The target is a GlcG/HbpS family heme-binding protein from Neisseria.

Target sequence: MEKIKHSAHINLTTAHKLIQFGMEYAGHKHLHLAIAIVDAGGHLLAFARMDEAALIAIDTAINKAKTAVYLKAPSAQLANFSSQTALSVSATNKFTALQGGVPLLHQGRMVGAVGVSGADGESDNRTAEMIAAAFAG

Starting minibinder: SDSEFLKELLKNKKDPKKLVKILRKARKRGGVSRKAVEKVRKKNKKDLDDETVDMLISLIKTMEEI

Co-folded model of the target and the binder:
Amino acid sequence: MEKIKHSAHINLTTAHKLIQFGMEYAGHKHLHLAIAIVDAGGHLLAFARMDEAALIAIDTAINKAKTAVYLKAPSAQLANFSSQTALSVSATNKFTALQGGVPLLHQGRMVGAVGVSGADGESDNRTAEMIAAAFAG
Amino acid sequence: SDSEFLKELLKNKKDPKKLVKILRKARKRGGVSRKAVEKVRKKNKKDLDDETVDMLISLIKTMEEI
């Protein structure tokens, strides 16, 4: 009986390419964003903040990515859990029910997540979905 | 053709999954030429402004070995 669990994680080179893709999209949409990539354990792997993005976007982008890993689902789905879970998220900077966090899937397996923040929620989420779609495959 | 590709992009530009699929196909074909984009722009000026074209070309180039 095996006593260990195997996991796969997005690598740094790919994470940088995904951030570049997201910033290109954001630039053409005139958005000023922070973009965070976490591995399958929810640990920060890569991060970039566009010059004009508000500082509040830094932790928010990271927390959106972490939440997506913890849920194995978009960060916005945190609002679907019990009221107690939702209240715990609002009391800390670790988790968020805000949209803009999306798992990164490789052949159906979650290997990390992206978090995007700095604009309105729909723009943040659309950018995260574009990045996740560019990775998928 | 590049012009058919650009028309499909316009049809699906608001759906991230479909948009990225179309961009990936363009990447496999070696990209989209500026000449082909100019042809489609002349026929579709309303729907294919300069900023959208620049974005699509840039994203195709950025989607290397992702």

All structures and binding effects here are computed rather than measured, and may be mistaken.

The first mutant gives the binder isoleucine in place of Lys13, arginine in place of Lys17 and tyrosine in place of Glu51. Lys13 makes a backbone hydrogen bond with target Arg126, Lys17 grazes target Ala133, and Glu51 hydrogen-bonds to target His30. Predicted affinity is lower. The first two contacts survive, but Tyr51 only rests against His30, so the lost hydrogen bond is a plausible cause.

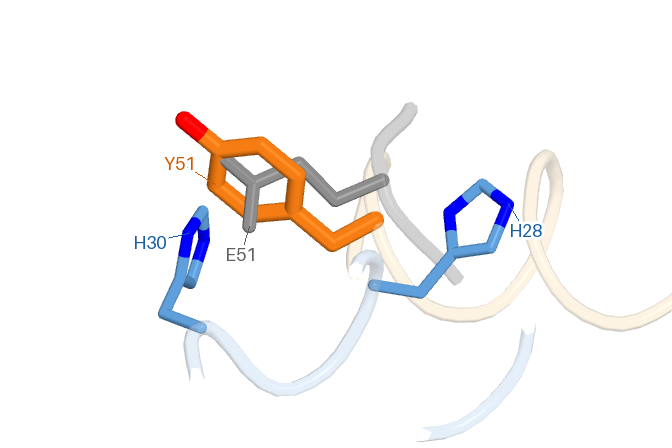
Tyrosine in place of Glu51 near target His28 and His30, with the old side chain gray, the new orange and target residues blue. Throughout, dashed lines are the polar contacts of just the one model drawn; the text follows the consensus of the predictions, so the two can differ.

Asparagine in place of Ser58 changes a hydrogen-bond partner of target Glu24 on the binder's fourth helix. The calculation disfavors it. The mutant has no reliable placement; perhaps the longer amide cannot reproduce serine's bonding geometry.

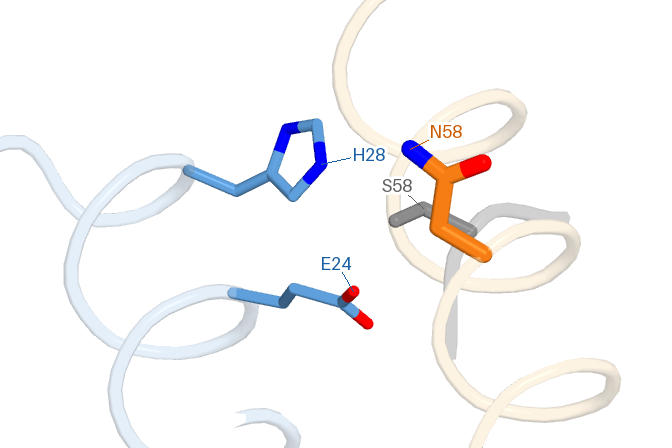
Asparagine in place of Ser58, with target Glu24 and His28.

Next come leucine in place of Asp15, arginine in place of Lys17, serine in place of Glu51 and glutamate in place of Asp54. Glu51 bonds to target His30, while Asp15, Lys17 and Asp54 brush target Arg126, Ala133 and His28, respectively. The modelled interaction gets weaker. The binder sits differently, with Leu15 against target Phe81, Ser51 hydrogen-bonded to target Gln77, and neither Arg17 nor Glu54 engaged. These new contacts apparently do not repay the loss of the original arrangement.

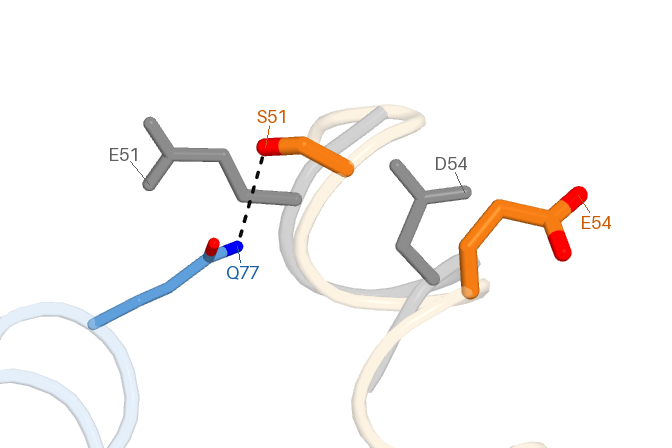
Serine in place of Glu51 and glutamate in place of Asp54 with target Gln77, the old binder overlaid on the new pose.

Asparagine in place of Leu56 alters a fourth-helix residue with no lasting target contact. Predicted affinity falls, and the binder's position becomes uncertain. The contacts do not explain this.

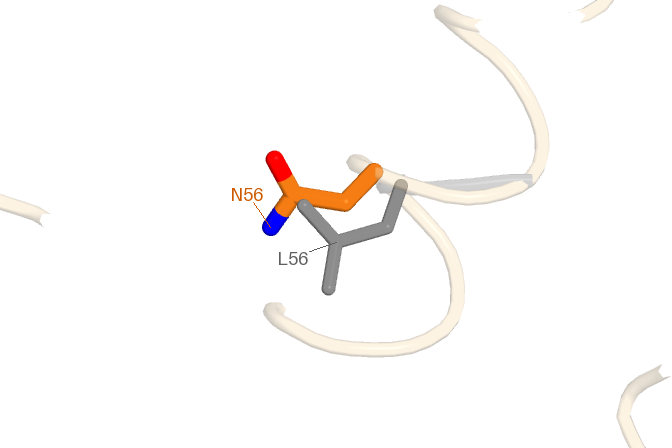
Asparagine in place of Leu56, with no target residue near enough to draw.

Another mutant carries tryptophan in place of Val20, tyrosine in place of Leu59, lysine in place of Thr62 and leucine in place of Ile66. On the target, Val20 touches Met130, Ala133 and Ala134; Leu59 touches Phe21 and Tyr25; Thr62 touches Gln20 and Phe21; and Ile66 touches Lys17, Leu18, Phe21 and Ala134. It is strongly disfavored by the calculation. No dependable complex emerges, possibly because larger side chains crowd a closely fitted, mostly nonpolar surface.

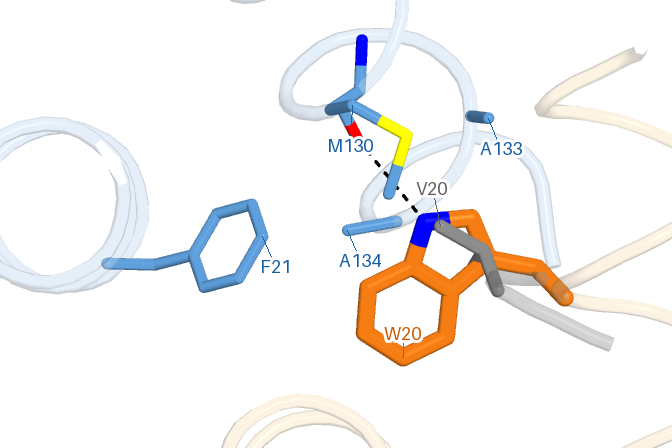
Tryptophan in place of Val20, with target Phe21, Met130, Ala133 and Ala134.

Alanine in place of Leu19 is combined with aspartate in place of Glu51 and asparagine in place of Ile66. Leu19 lies against target Met130, Glu51 bonds to target His30, and Ile66 covers the patch around target Leu18 and Phe21. Predicted affinity is much lower, and the docking is unresolved. Removing nonpolar surface at two sites while shortening a hydrogen-bonding side chain probably costs too much together.

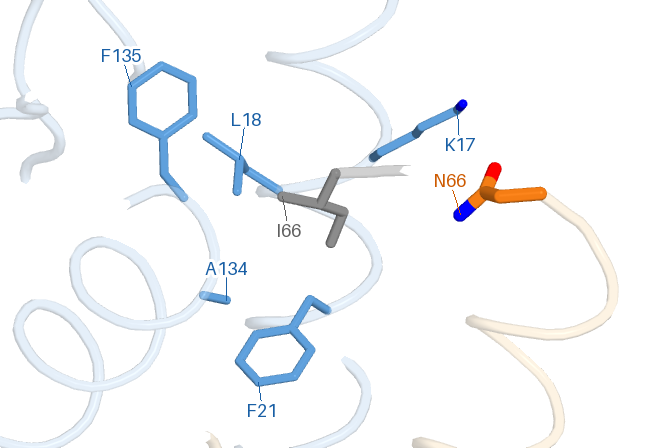
Asparagine in place of Ile66, overlaid on the earlier pose with target Lys17, Leu18, Phe21, Ala134 and Phe135.

The next edits are asparagine in place of Leu19, valine in place of Met55, phenylalanine in place of Leu59 and tyrosine in place of Glu65. The old residues meet, in order, target Met130, Tyr25 and His28, Phe21 and Tyr25, and, faintly, Lys17. The modelled interaction gets far weaker. With no trustworthy placement, one can only infer that short valine and rigid phenylalanine may fit the target's rings poorly.

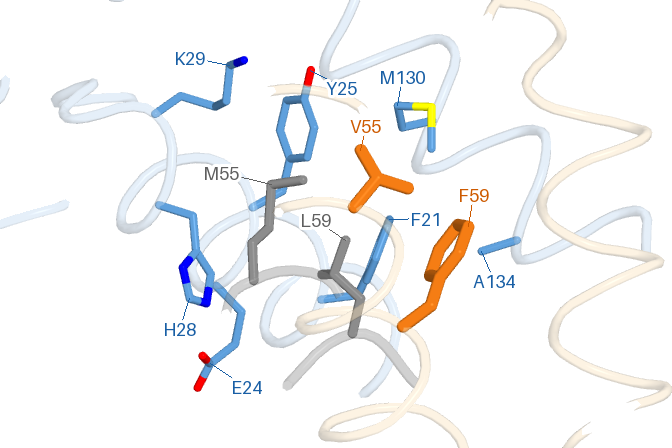
Phenylalanine in place of Leu59 and valine in place of Met55, with target residues including Phe21, Tyr25 and His28.

Leucine in place of Lys13 comes with histidine in place of Leu19, alanine in place of Arg29 and serine in place of Glu65. Lys13 has its backbone bond to target Arg126, Leu19 touches target Met130, Arg29 has no regular partner, and Glu65 skims target Lys17. The calculation favors this mutant, which becomes the working design. Leu13 and Ala29 make no persistent contact, His19 still lies against Met130, and Ser65 gains a backbone hydrogen bond with target Lys17. The binder also shifts: its Leu23 reaches target Phe21 and Met130, its Val20 trades target Ala133 for Glu129, and its Pro16 leaves target Glu129 and Met130. The new bond or the repacking may help, but no edit can be credited alone.

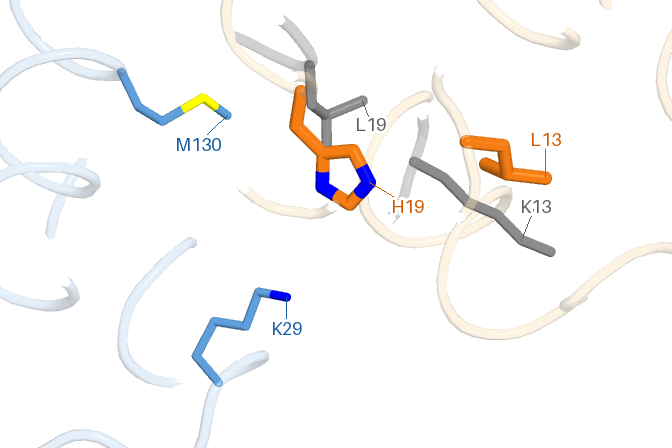
Histidine in place of Leu19 and leucine in place of Lys13 with target Lys29 and Met130, the old binder overlaid on the new pose.

Aspartate in place of Lys14 reverses the charge of a loop residue that now has no consistent target contact. Predicted affinity drops sharply, and the binding mode is unclear. No lost contact accounts for it, though the loop's shape could be affected.

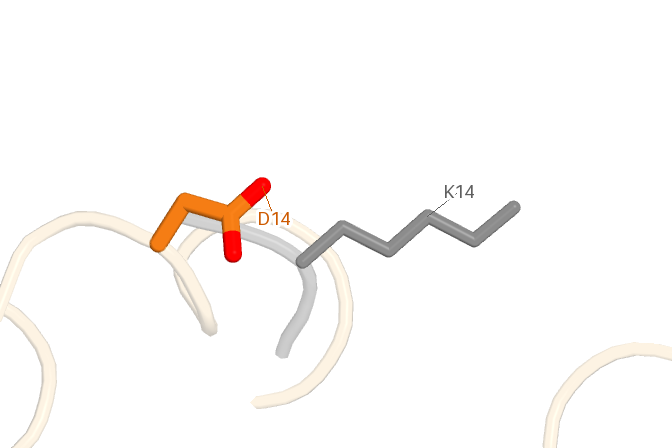
Aspartate in place of Lys14, overlaid on the earlier pose, with no target residue near enough to draw.

Valine in place of the binder's Lys17 changes a second-helix residue that lightly touches target Glu122 and Arg126. The calculation strongly disfavors it and cannot place the binder reliably. Valine's weak helix preference or the loss of positive charge near Glu122 might contribute.

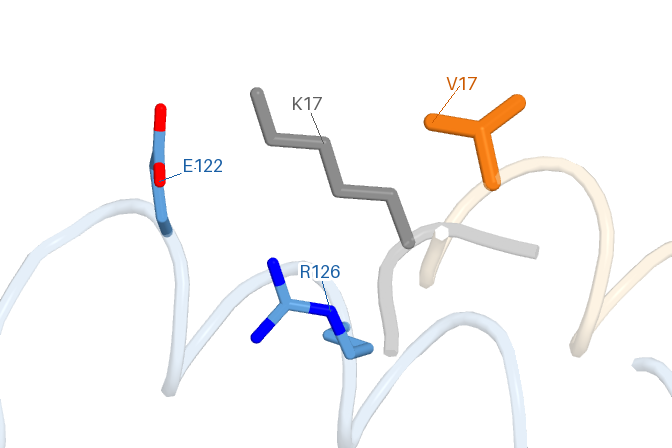
Valine in place of binder Lys17, overlaid on the earlier pose with target Glu122 and Arg126.

Glutamine in place of Pro16 removes a residue that rests on target Arg126 and bonds to it through the backbone. The modelled interaction weakens greatly, leaving no well-defined complex. Proline's rigid ring probably both shapes the start of the second helix and supplies compact packing.

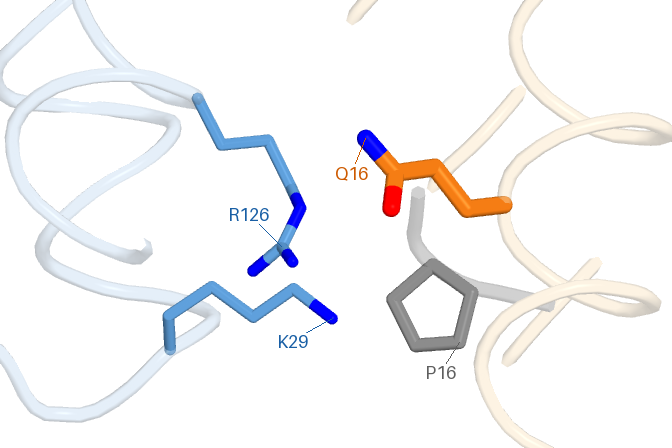
Glutamine in place of Pro16, overlaid on the earlier pose with target Lys29 and Arg126.

A further mutant has leucine in place of Pro16, phenylalanine in place of Leu23 and alanine in place of Met63. Pro16 meets target Arg126, Leu23 meets target Phe21, Met130 and Ala133, and Met63 meets target Ala134. Predicted affinity is far lower, and the orientation is uncertain. Losing proline could suffice, although crowding at position 23 and a gap at 63 may add to it.

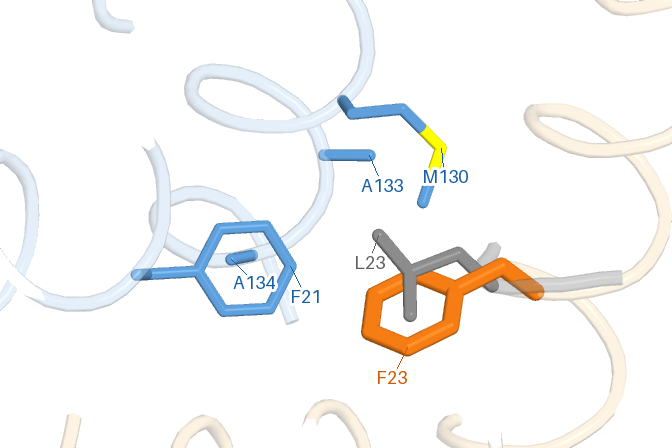
Phenylalanine in place of Leu23, with target Phe21, Met130, Ala133 and Ala134.

Isoleucine in place of Val32 joins asparagine in place of Leu56 and alanine in place of Thr62. Of these, only Thr62 holds steady contacts, touching target Phe21 and hydrogen-bonding to target Glu24. The modelled interaction gets stronger, and this becomes the working design. Ala62 keeps Phe21 without the hydrogen bond, while Ile32 and Asn56 stay unengaged. The binder shifts again: its Pro16 regains target Glu129 and Met130, its Val20 returns from Glu129 to Ala133, and its Leu23 loosens from Phe21 and Met130. A smaller residue at 62 may allow this reseating, though that edit is not isolated. Asn56, disfavored alone earlier, evidently depends on context.

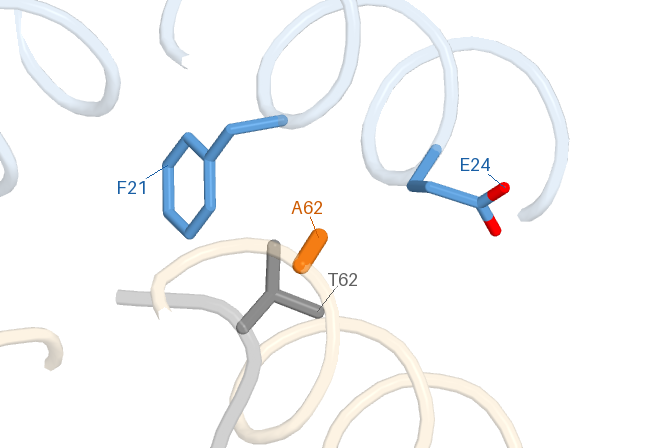
Alanine in place of Thr62, with target Phe21 and Glu24.

Leucine in place of Phe5 edits the first helix, at a position with no sustained target contact. Predicted affinity rises, and the working design keeps the edit. Leu5 is equally unengaged, so the effect is presumably indirect, perhaps through the binder's own packing.

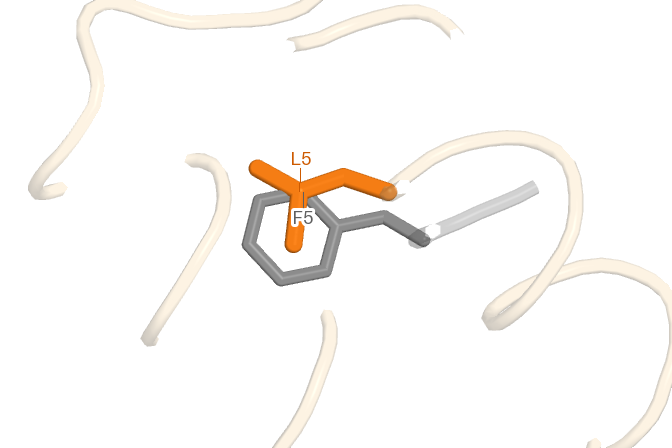
Leucine in place of Phe5, with no target residue near enough to draw.

Valine in place of Leu23 is tried with aspartate in place of Ser58 and phenylalanine in place of Met63. In the working design, Leu23 touches target Phe21, Ser58 hydrogen-bonds to target His28, and Met63 touches target Phe21 and Ala134. The mutant is heavily disfavored by the calculation. Phe63 keeps both partners, but Val23 loses its contact, and Asp58, though still bonded to His28, presses against the like-charged target Glu24. Repulsion and lost packing are the likely costs.

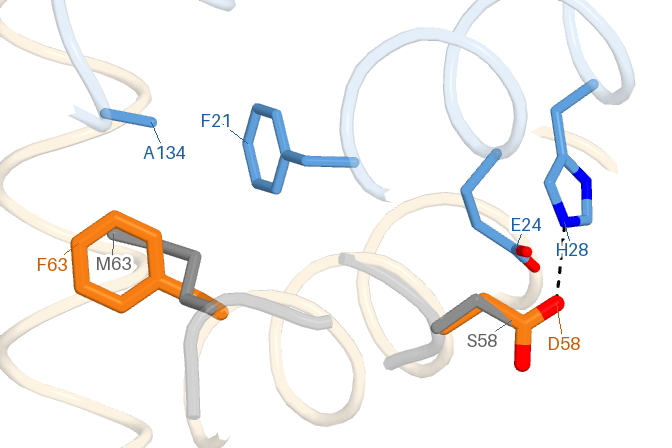
Aspartate in place of Ser58 and phenylalanine in place of Met63, with target Phe21, Glu24, His28 and Ala134.

Methionine in place of Pro16 accompanies glycine in place of Arg24 and valine in place of Glu64. Pro16 lies on target Arg126, Glu129 and Met130; Arg24 hydrogen-bonds to the backbone of target Ala133 and Ala134 and touches Gly137; Glu64 grazes target Lys17. The modelled interaction is much weaker, with no settled placement. Besides the lost proline, glycine cannot make arginine's side-chain bonds and probably loosens the helix.

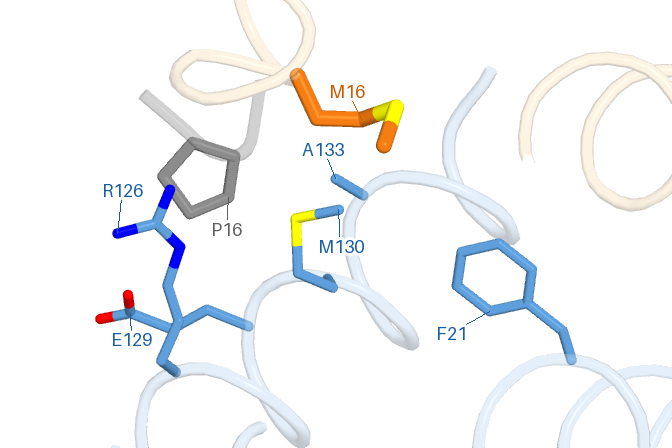
Methionine in place of Pro16, with target Phe21, Arg126, Glu129, Met130 and Ala133.

The best design overall is the mutant with leucine in place of Phe5, which also carries Leu13, His19, Ala29, Ile32, Asn56, Ala62 and Ser65. Its predicted affinity is far higher than the starting design's, and its interface is modelled with confidence.

Final sequence: SDSELLKELLKNLKDPKKHVKILRKARKAGGISRKAVEKVRKKNKKDLDDETVDMNISLIKAMESI

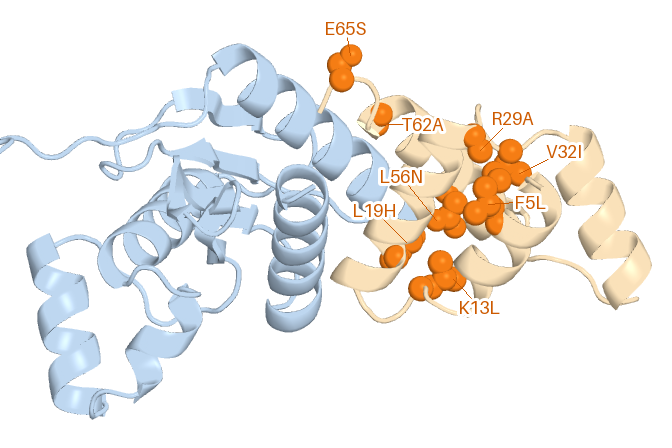
The final complex, with the target pale blue, the binder pale orange and side chains that differ from the start as orange spheres.

The predictions favor two binder helices covering the target's nonpolar surface around Phe21, Tyr25, Met130 and Ala134. On the second helix, they favor proline at 16, with His19 and compact Val20 against target Met130, Leu23 reaching target Phe21, and Arg24 bonding to the target backbone at Ala133 and Ala134. On the fourth helix and tail, aliphatic Met55 and Leu59 cover target Tyr25, while small Ala62, Met63 and Ile66 gather around target Phe21. Polar partners line the edge: Glu51 for target His30, small neutral Ser58 for target His28, and Ser65 for target Lys17.

The calculations argue most directly against replacing binder Pro16, or putting aspartate at 14, valine at 17 or asparagine at 58. Evidence from combined edits also discourages negative charge beside target Glu24, bulky aromatics at binder positions 20, 23 and 59, and a polar residue at 66. Positions with no steady target contact can still change predicted affinity in either direction, so they need checking in each new background.